Mutating an antibody Fv against a CUB domain of rat cubilin

The target is a CUB domain of cubilin from Rattus norvegicus: CGGTLLGDEGIFTNPGFPDSYPNNTHCEWTIVAPSGRPVSVGFPFLSIDSSGGCDQNYLIVFNGPDANSPPFGPLCGINTGIAPFYASSNRVFIRFHAEYTTRLSGFEIMWSS

The starting binder is an antibody Fv: VH: QVQLQQSGPELVRPGASVKMSCKASGYDSKFESMHWVKQRPGQALEWIGMIFHLNGKVTLNQKFRGKATLNVDKSSNTAYMQLSSLTSEDSAVYYCARANQLLGYWGQGTTLTVSS VL: DIQMTQSPASLSASVGETVTITCRASENIGDSLTWYQQKQGKSPQLLVYNANNLAEGVPSRFSGSGSGTQFSLKINSLQPEDFGGYFCQHVLYYLMTFGGGTKLEVK

Modelled complex:
């Protein structure tokens, strides 16, 4: 899971979507849109176990190419109205971390530039 | 703020087709889906399907395959549903609804009457 | 294919009473259950999400509970505006499944 996502738009999910996400999952994606085109990220589906808060299972979006970039999140639970994330550049780094599996599907992320 | 405005009531004959609309305003719809729901008088809500604004991808309830066709016009921020081969069982109120996955915003409904 | 079985189908109660409506899922859906209120002639309105979280603006006399396959909506001290339809909905995946509904009527 994870990797570099190239182009002006796309869609991706956790492993096993729409089935339950696996135990001990850690995935990282780097979105690289064409130069000069800031990335927008949407969360059309989110269902991540939040019984202990977002410490154990979460999604984080970073405004830049890696985890040293400014974070947005952590996100867990279901999407009750999360506004799209508007990055400042053509690069966004996204991390999914899940310590335990549940019967929840995970997420679907759309992005465009 | 968020508003979903549906087209007006329809009276049609059996065997015909009808196309109804749902115009969205007051929010950025790019990454959202539009859902369609049927409700016959005195009966439960039935999910018909959904369409993503960004790429036009449709997911339909199997019950409505061949009955319902979903489309979106990005330039007017309007979703459309066409119902074909109408019978009296298609007489219902049809709602469009939006908000990521919770359906927090609903249109006012379009009443369809199929009458011989 | 997840089935949602809602009970009772109708319920009569007086203002000030406390009522409970239940919803059963055919499979374990975790806490991914939503409750809606629908007054006659109106579109549904969101009440509860994730089984026990009140939507914005919903009075505290409403509460949701349950997980897995068994869920309840409780309305304490009914008010005149609480009479109407109530529906549960499964929110685990894009496929949306509604319960059969409960009509709450004034006694």
């Amino acid at each position: 899971c994870g990797g570099t996502l190239l182009g002006d738009e796309g869609i991706f999910t956790n492993p096993g979507f729409p089935d339950s996400y696996p135990n001990n999952t850690h995935c990282e994606w780097t979105i690289v849109a064409p130069s000069g085109r800031p990335v927008s990220v949407g969360f059309p589906f989110l269902s991540i176990d939040s019984s202990g808060g977002c410490d154990q299972n979460y999604l984080i979006v970073f405004n830049g190419p890696d985890a040293n970039s400014p974070p947005f999140g952590p996100l867990c639970g279901i999407n009750t109205g999360i506004a799209p994330f508007y990055a400042s550049s053509n690069r966004v780094f996204i991390r999914f971390h899940a310590e335990y599996t549940t019967r929840l599907s995970g997420f679907e992320i759309m992005w465009s530039s | 703020q968020v508003q979903l405005q549906q087209s007006g009531p329809e009276l049609v004959r059996p065997g015909a087709s009808v196309k109804m609309s749902c115009k969205a305003s007051g929010y950025d719809s790019k990454f959202e889906s539009m859902h369609w729901v049927k409700q016959r008088p005195g009966q439960a809500l039935e999910w018909i399907g959904m369409i993503f604004h960004l790429n036009g991808k449709v997911t339909l309830n199997q019950k409505f395959r061949g009955k319902a066709t979903l489309n979106v016009d990005k330039s007017s921020n309007t979703a459309y549903m066409q119902l074909s081969s109408l019978t009296s069982e298609d007489s219902a109120v049809y709602y469009c609804a939006r908000a990521n996955q919770l359906l927090g915003y609903w249109g006012q409904g379009t009443t369809l009457t199929v009458s011989s | 294919d997840i089935q949602m079985t809602q009970s009772p189908a109708s319920l009569s109660a007086s203002v000030g009473e406390t009522v409970t409506i239940t919803c059963r899922a055919s499979e374990n859906i975790g806490d991914s259950l939503t409750w809606y209120q629908q007054k006659q002639g109106k579109s549904p309105q969101l009440l509860v999400y994730n089984a026990n979280n009140l939507a914005e603006g919903v009075p505290s006399r409403f509460s949701g509970s349950g997980s897995g396959t068994q869920f309840s909506l409780k309305i304490n001290s009914l008010q005149p505006e609480d009479f109407g339809g109530y529906f549960c909905q499964h929110v685990l995946y894009y496929l949306m499944t509604f319960g059969g509904g409960t009509k709450l009527e004034v006694k």

Binder residues are marked HC (heavy chain) or LC (light chain) and numbered sequentially along each chain; unmarked residues belong to the target. All structures and mutational effects here come from computational assessment of the interface, not from experiment.

The site spans a face of β-strands and the adjoining loops. In the starting model, HC F31 lies across S40 to G42, P84 and M110 to S112, while HC D28 and HC K30 hydrogen-bond to Y86 and S112, respectively. CDR-H2 covers P44 and M110, CDR-H3 reaches F45 and the I78 to T80 loop, and CDR-L3 meets F17, P18, F45 and E108. This design is the first lead.

The first candidate, HC L102V in CDR-H3 with LC G30Y in CDR-L1, is predicted to be deleterious. HC L102 rests against I78 and T80 in the current lead, while LC G30 has no stable partner. The mutant cannot be placed reliably, so the shorter valine and the bulky tyrosine both remain possible causes.

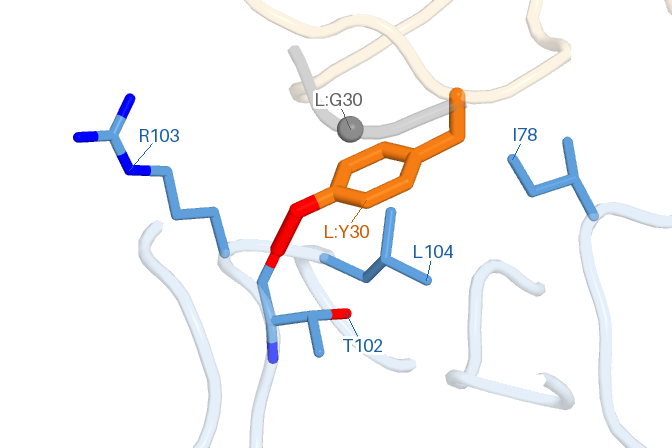
LC G30Y near I78, T102, R103 and L104, with the old side chain in gray, the new one in orange and target residues in blue. Dashes in these pictures mark polar contacts in a single prediction; the discussion ignores those that don't recur across predictions.

LC Y93V, alone in CDR-L3, is predicted to be deleterious. Valine keeps the tyrosine's contacts with F17 and P18 and adds F45. However, HC N100 loses its hydrogen bond and packing with N79, and HC L102 leaves I78, so the cost may arise in CDR-H3.

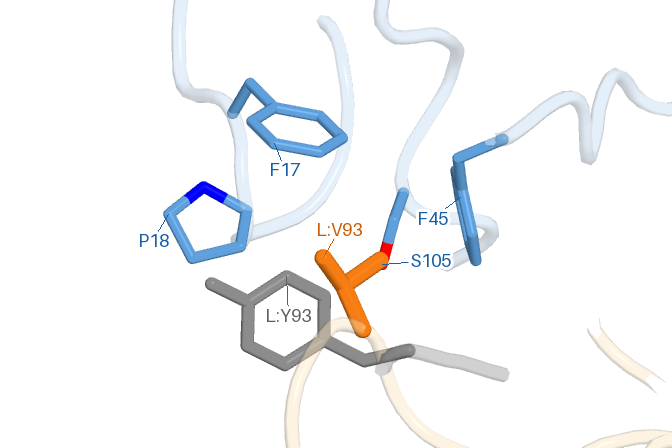
LC Y93V beside F17, P18, F45 and S105.

Combining HC Q101L, LC I29M and LC Y94D is predicted to be strongly deleterious. In the current lead, HC Q101 contacts F45 and I78 and hydrogen-bonds to the L46 backbone, LC I29 grazes L104, and LC Y94 lies against F45 and hydrogen-bonds to E108. Leucine cannot make the glutamine's bond, and aspartate may repel E108, but there is no dependable model of the mutant complex to confirm either idea.

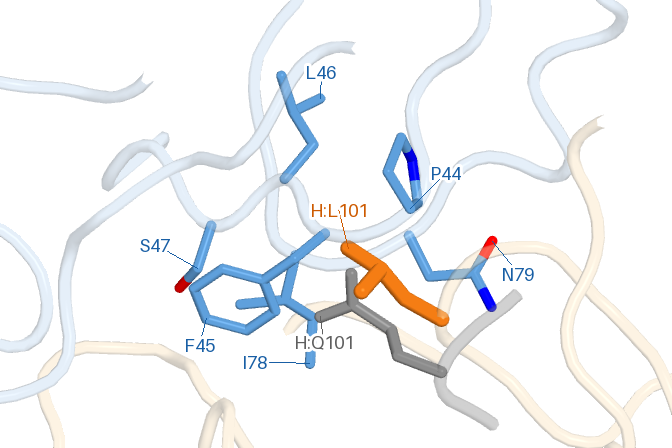
HC Q101L with P44, F45, L46, S47, I78 and N79.

For HC F52I in CDR-H2 together with LC Y93V, the predicted effect is deleterious. Isoleucine keeps M110 but gives up P44, and the valine adds F45 and S105 to F17 and P18. LC N50 gains a hydrogen bond to the I78 backbone, while HC N100 loses N79 and LC Y94 loses F45. Since LC Y93V is unfavorable alone, the isoleucine's share is unclear.

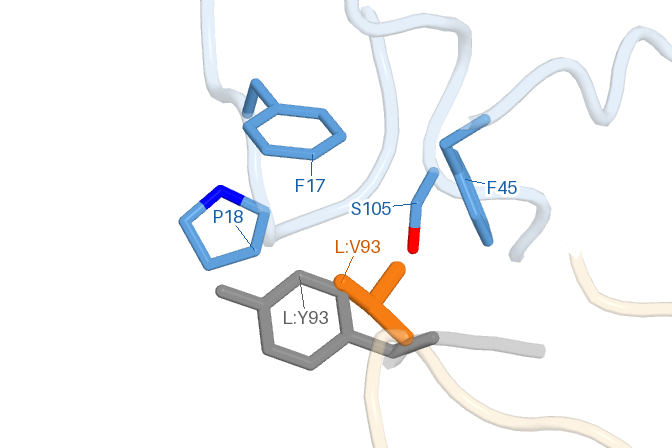
LC Y93V among F17, P18, F45 and S105.

HC D28L and HC F31L in CDR-H1, with HC L102I, are predicted to be strongly deleterious. The mutations remove the group that bonds to Y86, replace the flat ring on the strand face with a smaller branched side chain, and reshape the contact with I78 and T80. No reliable binding arrangement emerges, and the effects cannot be separated.

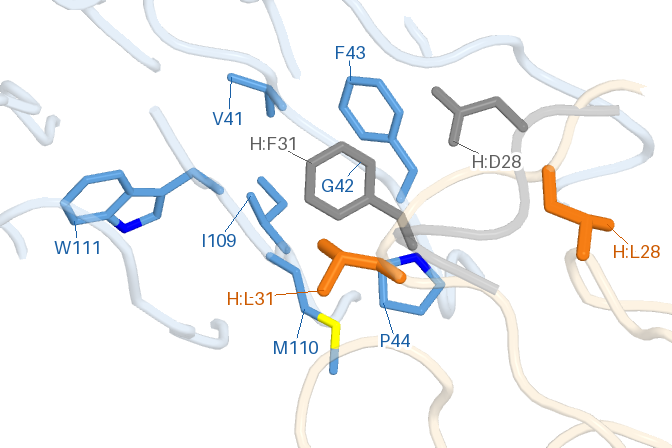
HC F31L and HC D28L, laid onto the earlier design's pose, near V41 to P44 and I109 to W111.

The next candidate pairs HC K57R in CDR-H2 with LC Y93V and is predicted to be beneficial. The lysine has no lasting contact, whereas arginine forms a salt bridge with E108, plausibly because its longer reach and broad guanidinium group suit that carboxylate. The valine again touches F17, P18 and F45. As LC Y93V alone is deleterious, the gain points to the arginine. Both mutations enter the current lead.

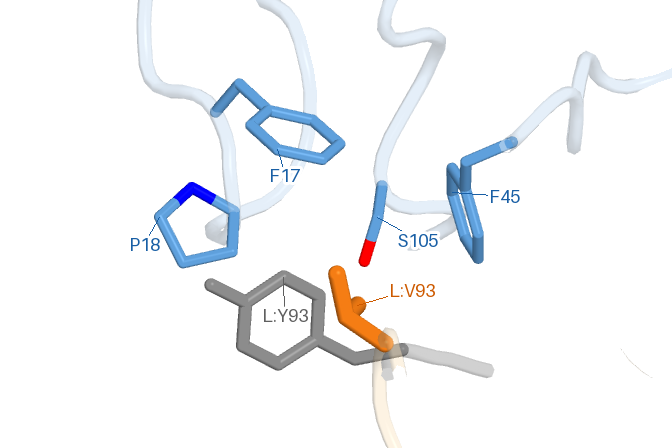
LC Y93V with target residues F17, P18, F45 and S105.

HC F31R, HC R57F and HC N100Y together are predicted to be strongly deleterious. The set puts a charge on the largely nonpolar patch under HC F31, removes the E108 salt bridge, and enlarges a CDR-H3 residue that only skims F43, P44 and T80 to I82. Any of these could matter, and the mutant's placement is uncertain.

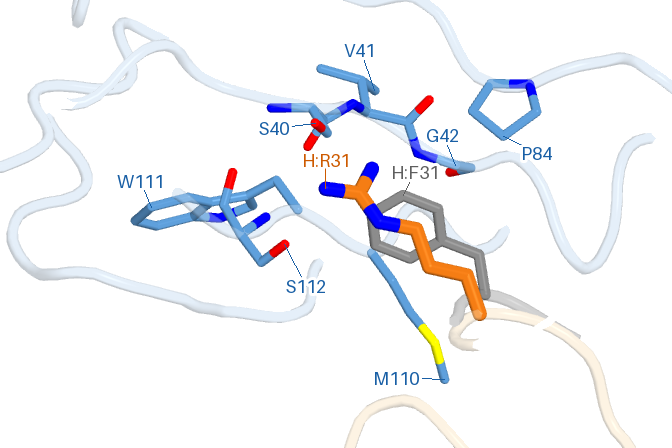
HC F31R, laid onto the earlier design's pose, with S40 to G42, P84 and M110 to S112.

A strongly deleterious effect is predicted for HC F31Y with LC Y94F. The first adds a hydroxyl to the ring lying over G42 and its neighbors, where there may be little room or no polar partner. The second removes the hydroxyl that bonds to E108. Small as these changes are, the complex no longer models convincingly, and neither is tested alone.

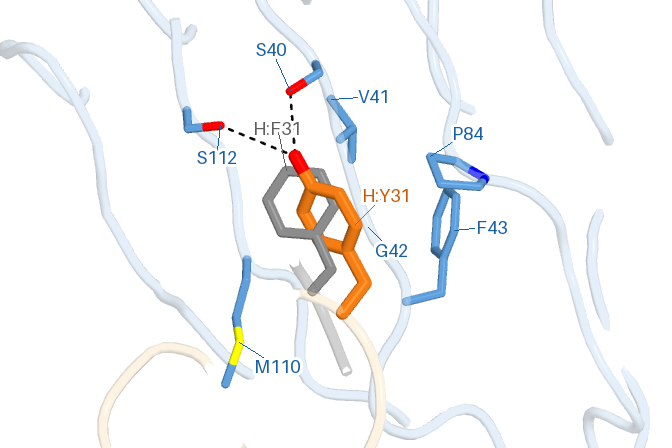
HC F31Y near S40 to F43, P84, M110 and S112.

On its own, LC G30L in CDR-L1 is predicted to be deleterious. Leucine reaches I78, where glycine has no regular contact. LC S32 also gains I78, HC F52 gains E108, and LC L92 makes a backbone hydrogen bond to S47. In exchange, HC D28 loses its bond to Y86, LC V93 leaves F17, and LC Y94 stops packing against E108. Such scattered changes suggest that the Fv shifts to accommodate the leucine.

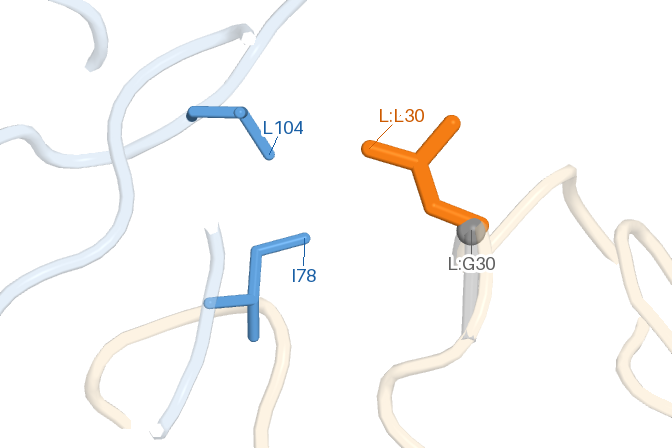
LC G30L beside I78 and L104, with the old binder laid onto the new pose.

The candidate carrying HC F52Y, HC R57G and HC N100D is predicted to be deleterious. Tyrosine retains P44 and M110 and adds packing and a hydrogen bond with E108, but glycine abandons the salt bridge, and aspartate merely brushes G81. HC D28 also loses Y86, and LC Y94 loses F45. A neutral hydrogen bond to E108 may be a poor substitute for the charge pair.

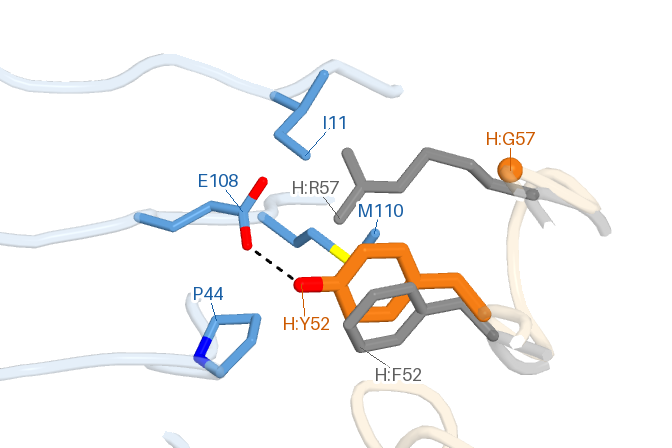
HC F52Y and HC R57G with I11, P44, E108 and M110.

With HC K30L, HC F31W and HC R57L, the prediction is strongly deleterious. Leucines replace the residues that bond to S112 and pair with E108, and a larger indole must fit the phenylalanine's patch. The model gives no trustworthy placement, so lost polar contacts and crowding are only possible explanations.

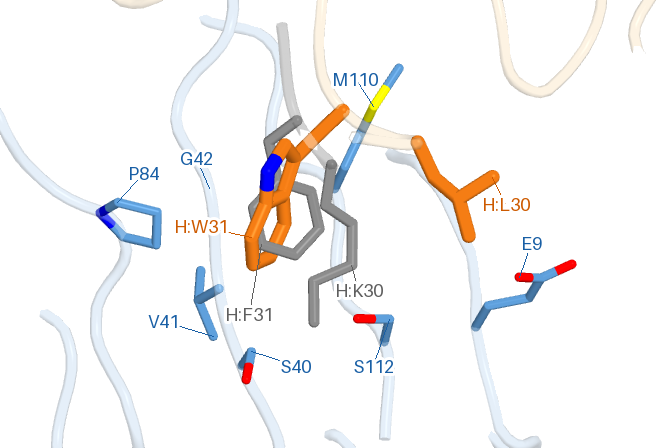
HC F31W and HC K30L near E9, S40 to G42, P84, M110 and S112.

Pairing HC F52Y with LC Y94S is predicted to be strongly deleterious. HC Y52 again keeps P44 and M110 and hydrogen-bonds to E108. Serine, however, holds none of the contacts that LC Y94 makes with P44, F45 and E108. Losing that ring and its hydrogen bond is the likelier cause, though the pair does not isolate it.

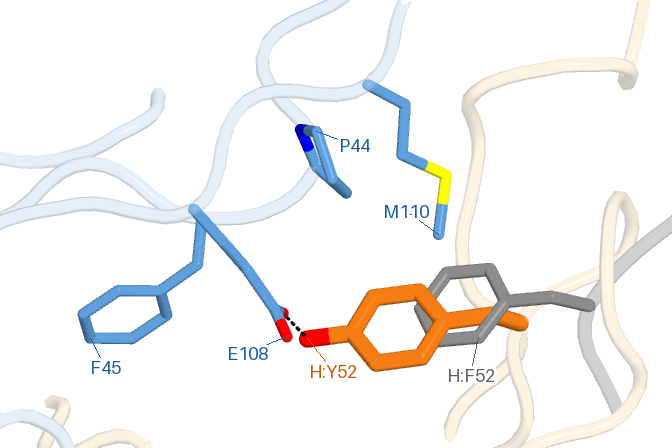
HC F52Y beside P44, F45, E108 and M110.

The single mutation HC L54F in CDR-H2 is predicted to be beneficial. Leucine touches only M110, while phenylalanine also extends to E9 and I11. The broader ring presumably covers more of the strand face, including the nonpolar stem of the glutamate. HC F54 is carried forward in the current lead.

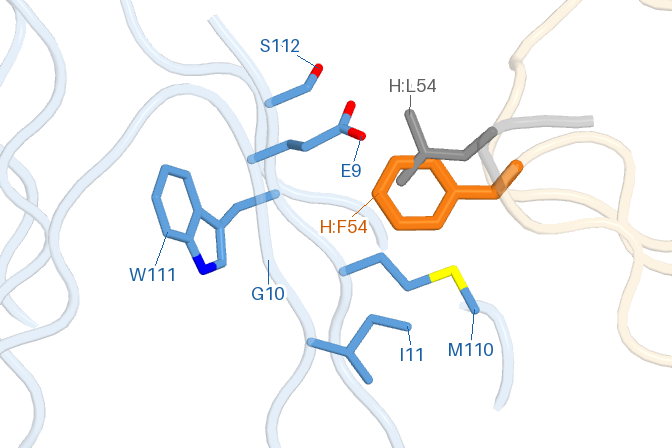
HC L54F with E9 to I11 and M110 to S112.

HC N100Q, LC G30L and LC V91E are together predicted to be strongly deleterious. In the current lead, HC N100 sits against P44 and hydrogen-bonds to the backbones of F43 and I82, an arrangement that a longer amide might disturb. Neither light-chain position has a stable contact beforehand, although LC G30L is already unfavorable alone. The mutant's orientation is too uncertain to assign a cause.

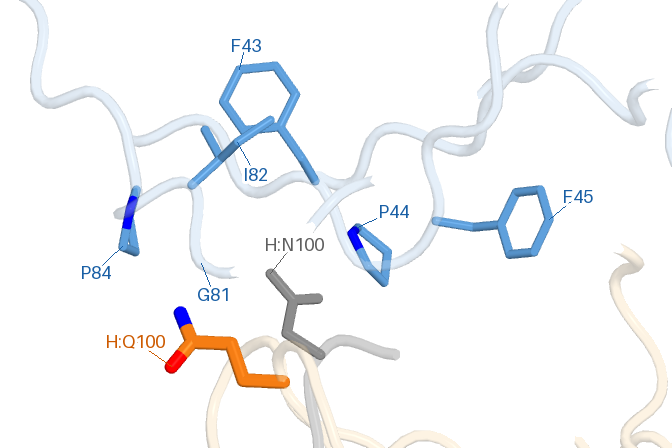
HC N100Q near F43 to F45, G81, I82 and P84.

A candidate with HC S33I in CDR-H1 and HC F52I and HC G56A in CDR-H2 is predicted to be beneficial. HC I52 keeps M110 and loses P44, as before, but now HC I33 covers P44, which the serine does not. The two isoleucines may therefore complement each other. HC position 56 has no consistent contact either way. Elsewhere, LC L92 gains L104 and HC Q101 loses F45. All three mutations join the current lead, with the credit undivided.

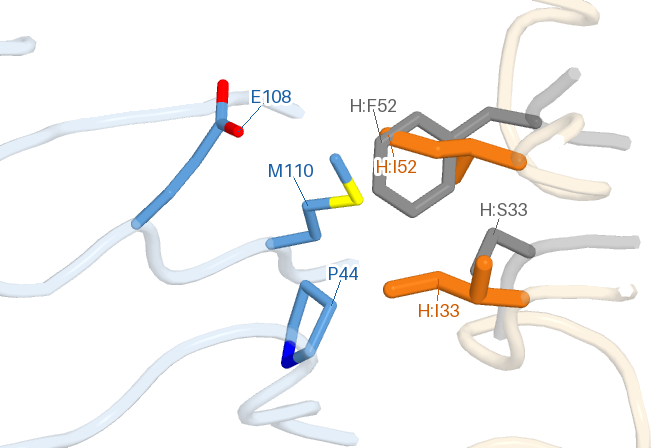
HC F52I and HC S33I with P44, E108 and M110.

The combination of HC F54L, LC S32I and LC H90K is predicted to be strongly deleterious. HC F54 by now spans E9, I11, M110 and W111, and leucine retains only E9 and M110. LC I32 turns a glancing contact with I78 into packing against I78 and L104, and HC L102 also gains I78, while LC K90 loses the histidine's faint contact with L104. Reduced strand coverage fits the earlier result at HC position 54, but the light-chain mutations may contribute.

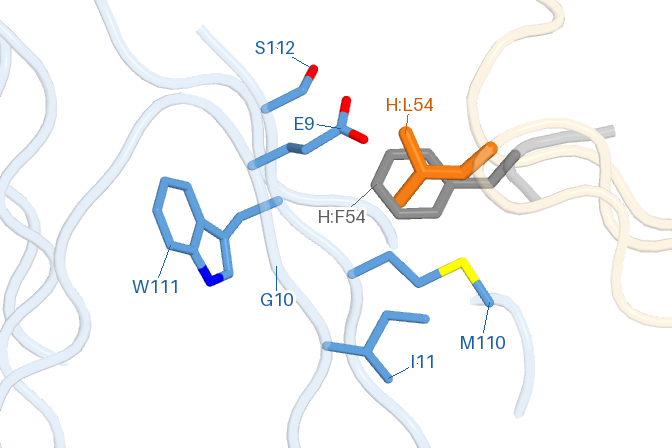
HC F54L beside E9 to I11 and M110 to S112.

For HC N100Q with LC V91E and LC L95R in CDR-L3, the predicted effect is neutral. Glutamine, like the asparagine in this lead, only grazes T80 and G81, and it also brushes P44. LC E91 gains a backbone hydrogen bond to N79, and LC position 95 stays unengaged. LC E27 gains packing against R103 as HC Q101 loses it against T80, changes that may offset one another. The current lead stands.

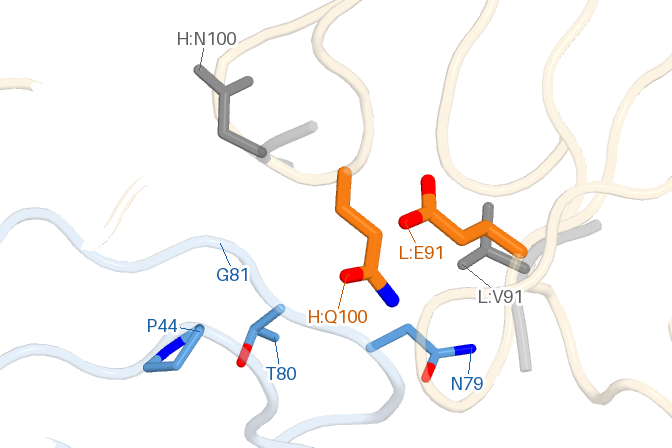
HC N100Q and LC V91E near P44, N79, T80 and G81.

HC N100Q with LC M96L is predicted to be neutral. Glutamine settles against G81, while neither side chain at LC position 96 engages the target. HC Q101 loses its packing with T80 and LC L92 leaves L104, so contacts appear to be traded without net gain. Neither mutation is kept.

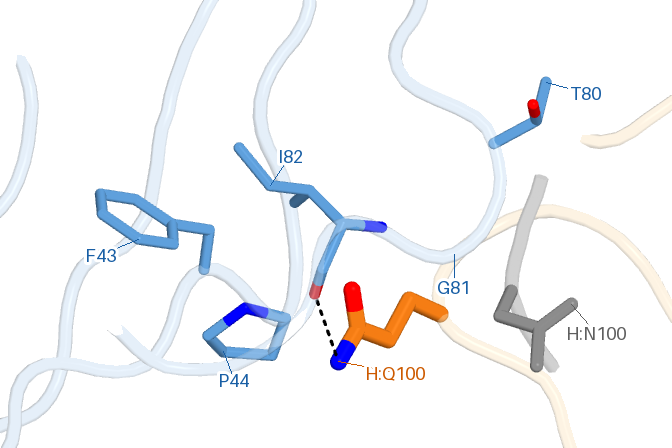
HC N100Q with F43, P44 and T80 to I82.

The best design overall carries HC S33I, HC F52I, HC L54F, HC G56A, HC K57R and LC Y93V: VH: QVQLQQSGPELVRPGASVKMSCKASGYDSKFEIMHWVKQRPGQALEWIGMIIHFNARVTLNQKFRGKATLNVDKSSNTAYMQLSSLTSEDSAVYYCARANQLLGYWGQGTTLTVSS VL: DIQMTQSPASLSASVGETVTITCRASENIGDSLTWYQQKQGKSPQLLVYNANNLAEGVPSRFSGSGSGTQFSLKINSLQPEDFGGYFCQHVLVYLMTFGGGTKLEVK

It is predicted to be far better than the starting design, and its interface is modelled with confidence.

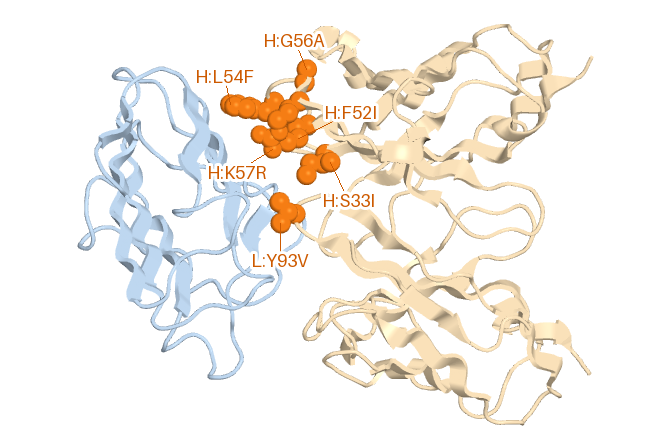
The whole final complex, with the target in pale blue, the binder in pale orange and the side chains that differ from the start as orange spheres.

Against this target, the predictions favor nonpolar coverage of the strand face around M110, bordered by polar contacts. The clearest evidence supports phenylalanine at HC position 54, reaching E9 and I11, and arginine at HC position 57, pairing with E108. They also favor keeping HC F31 over G42 and P84, and LC Y94 against P44 and F45 with its hydrogen bond to E108. Every candidate that replaces either is strongly deleterious, though always with other mutations present.

Isoleucines at HC positions 33 and 52 suit P44 and M110, respectively, as a set with HC A56. Around the rim, the best model has hydrogen bonds from HC D28 to Y86, HC K30 to S112 and HC Q101 to T80, the last involving backbone. LC E27 and LC N28 engage R103, LC L92 meets L104, and LC V93 touches F17 and F45, although that valine is no improvement alone.

The predictions argue against bulk at LC position 30, against giving up the E108 salt bridge, and against assuming that conservative swaps at HC F31 or LC Y94 are safe. Extra contacts with the I78 to G81 loop bring no predicted gain in the candidates that make them, so the strand face and E108 deserve priority.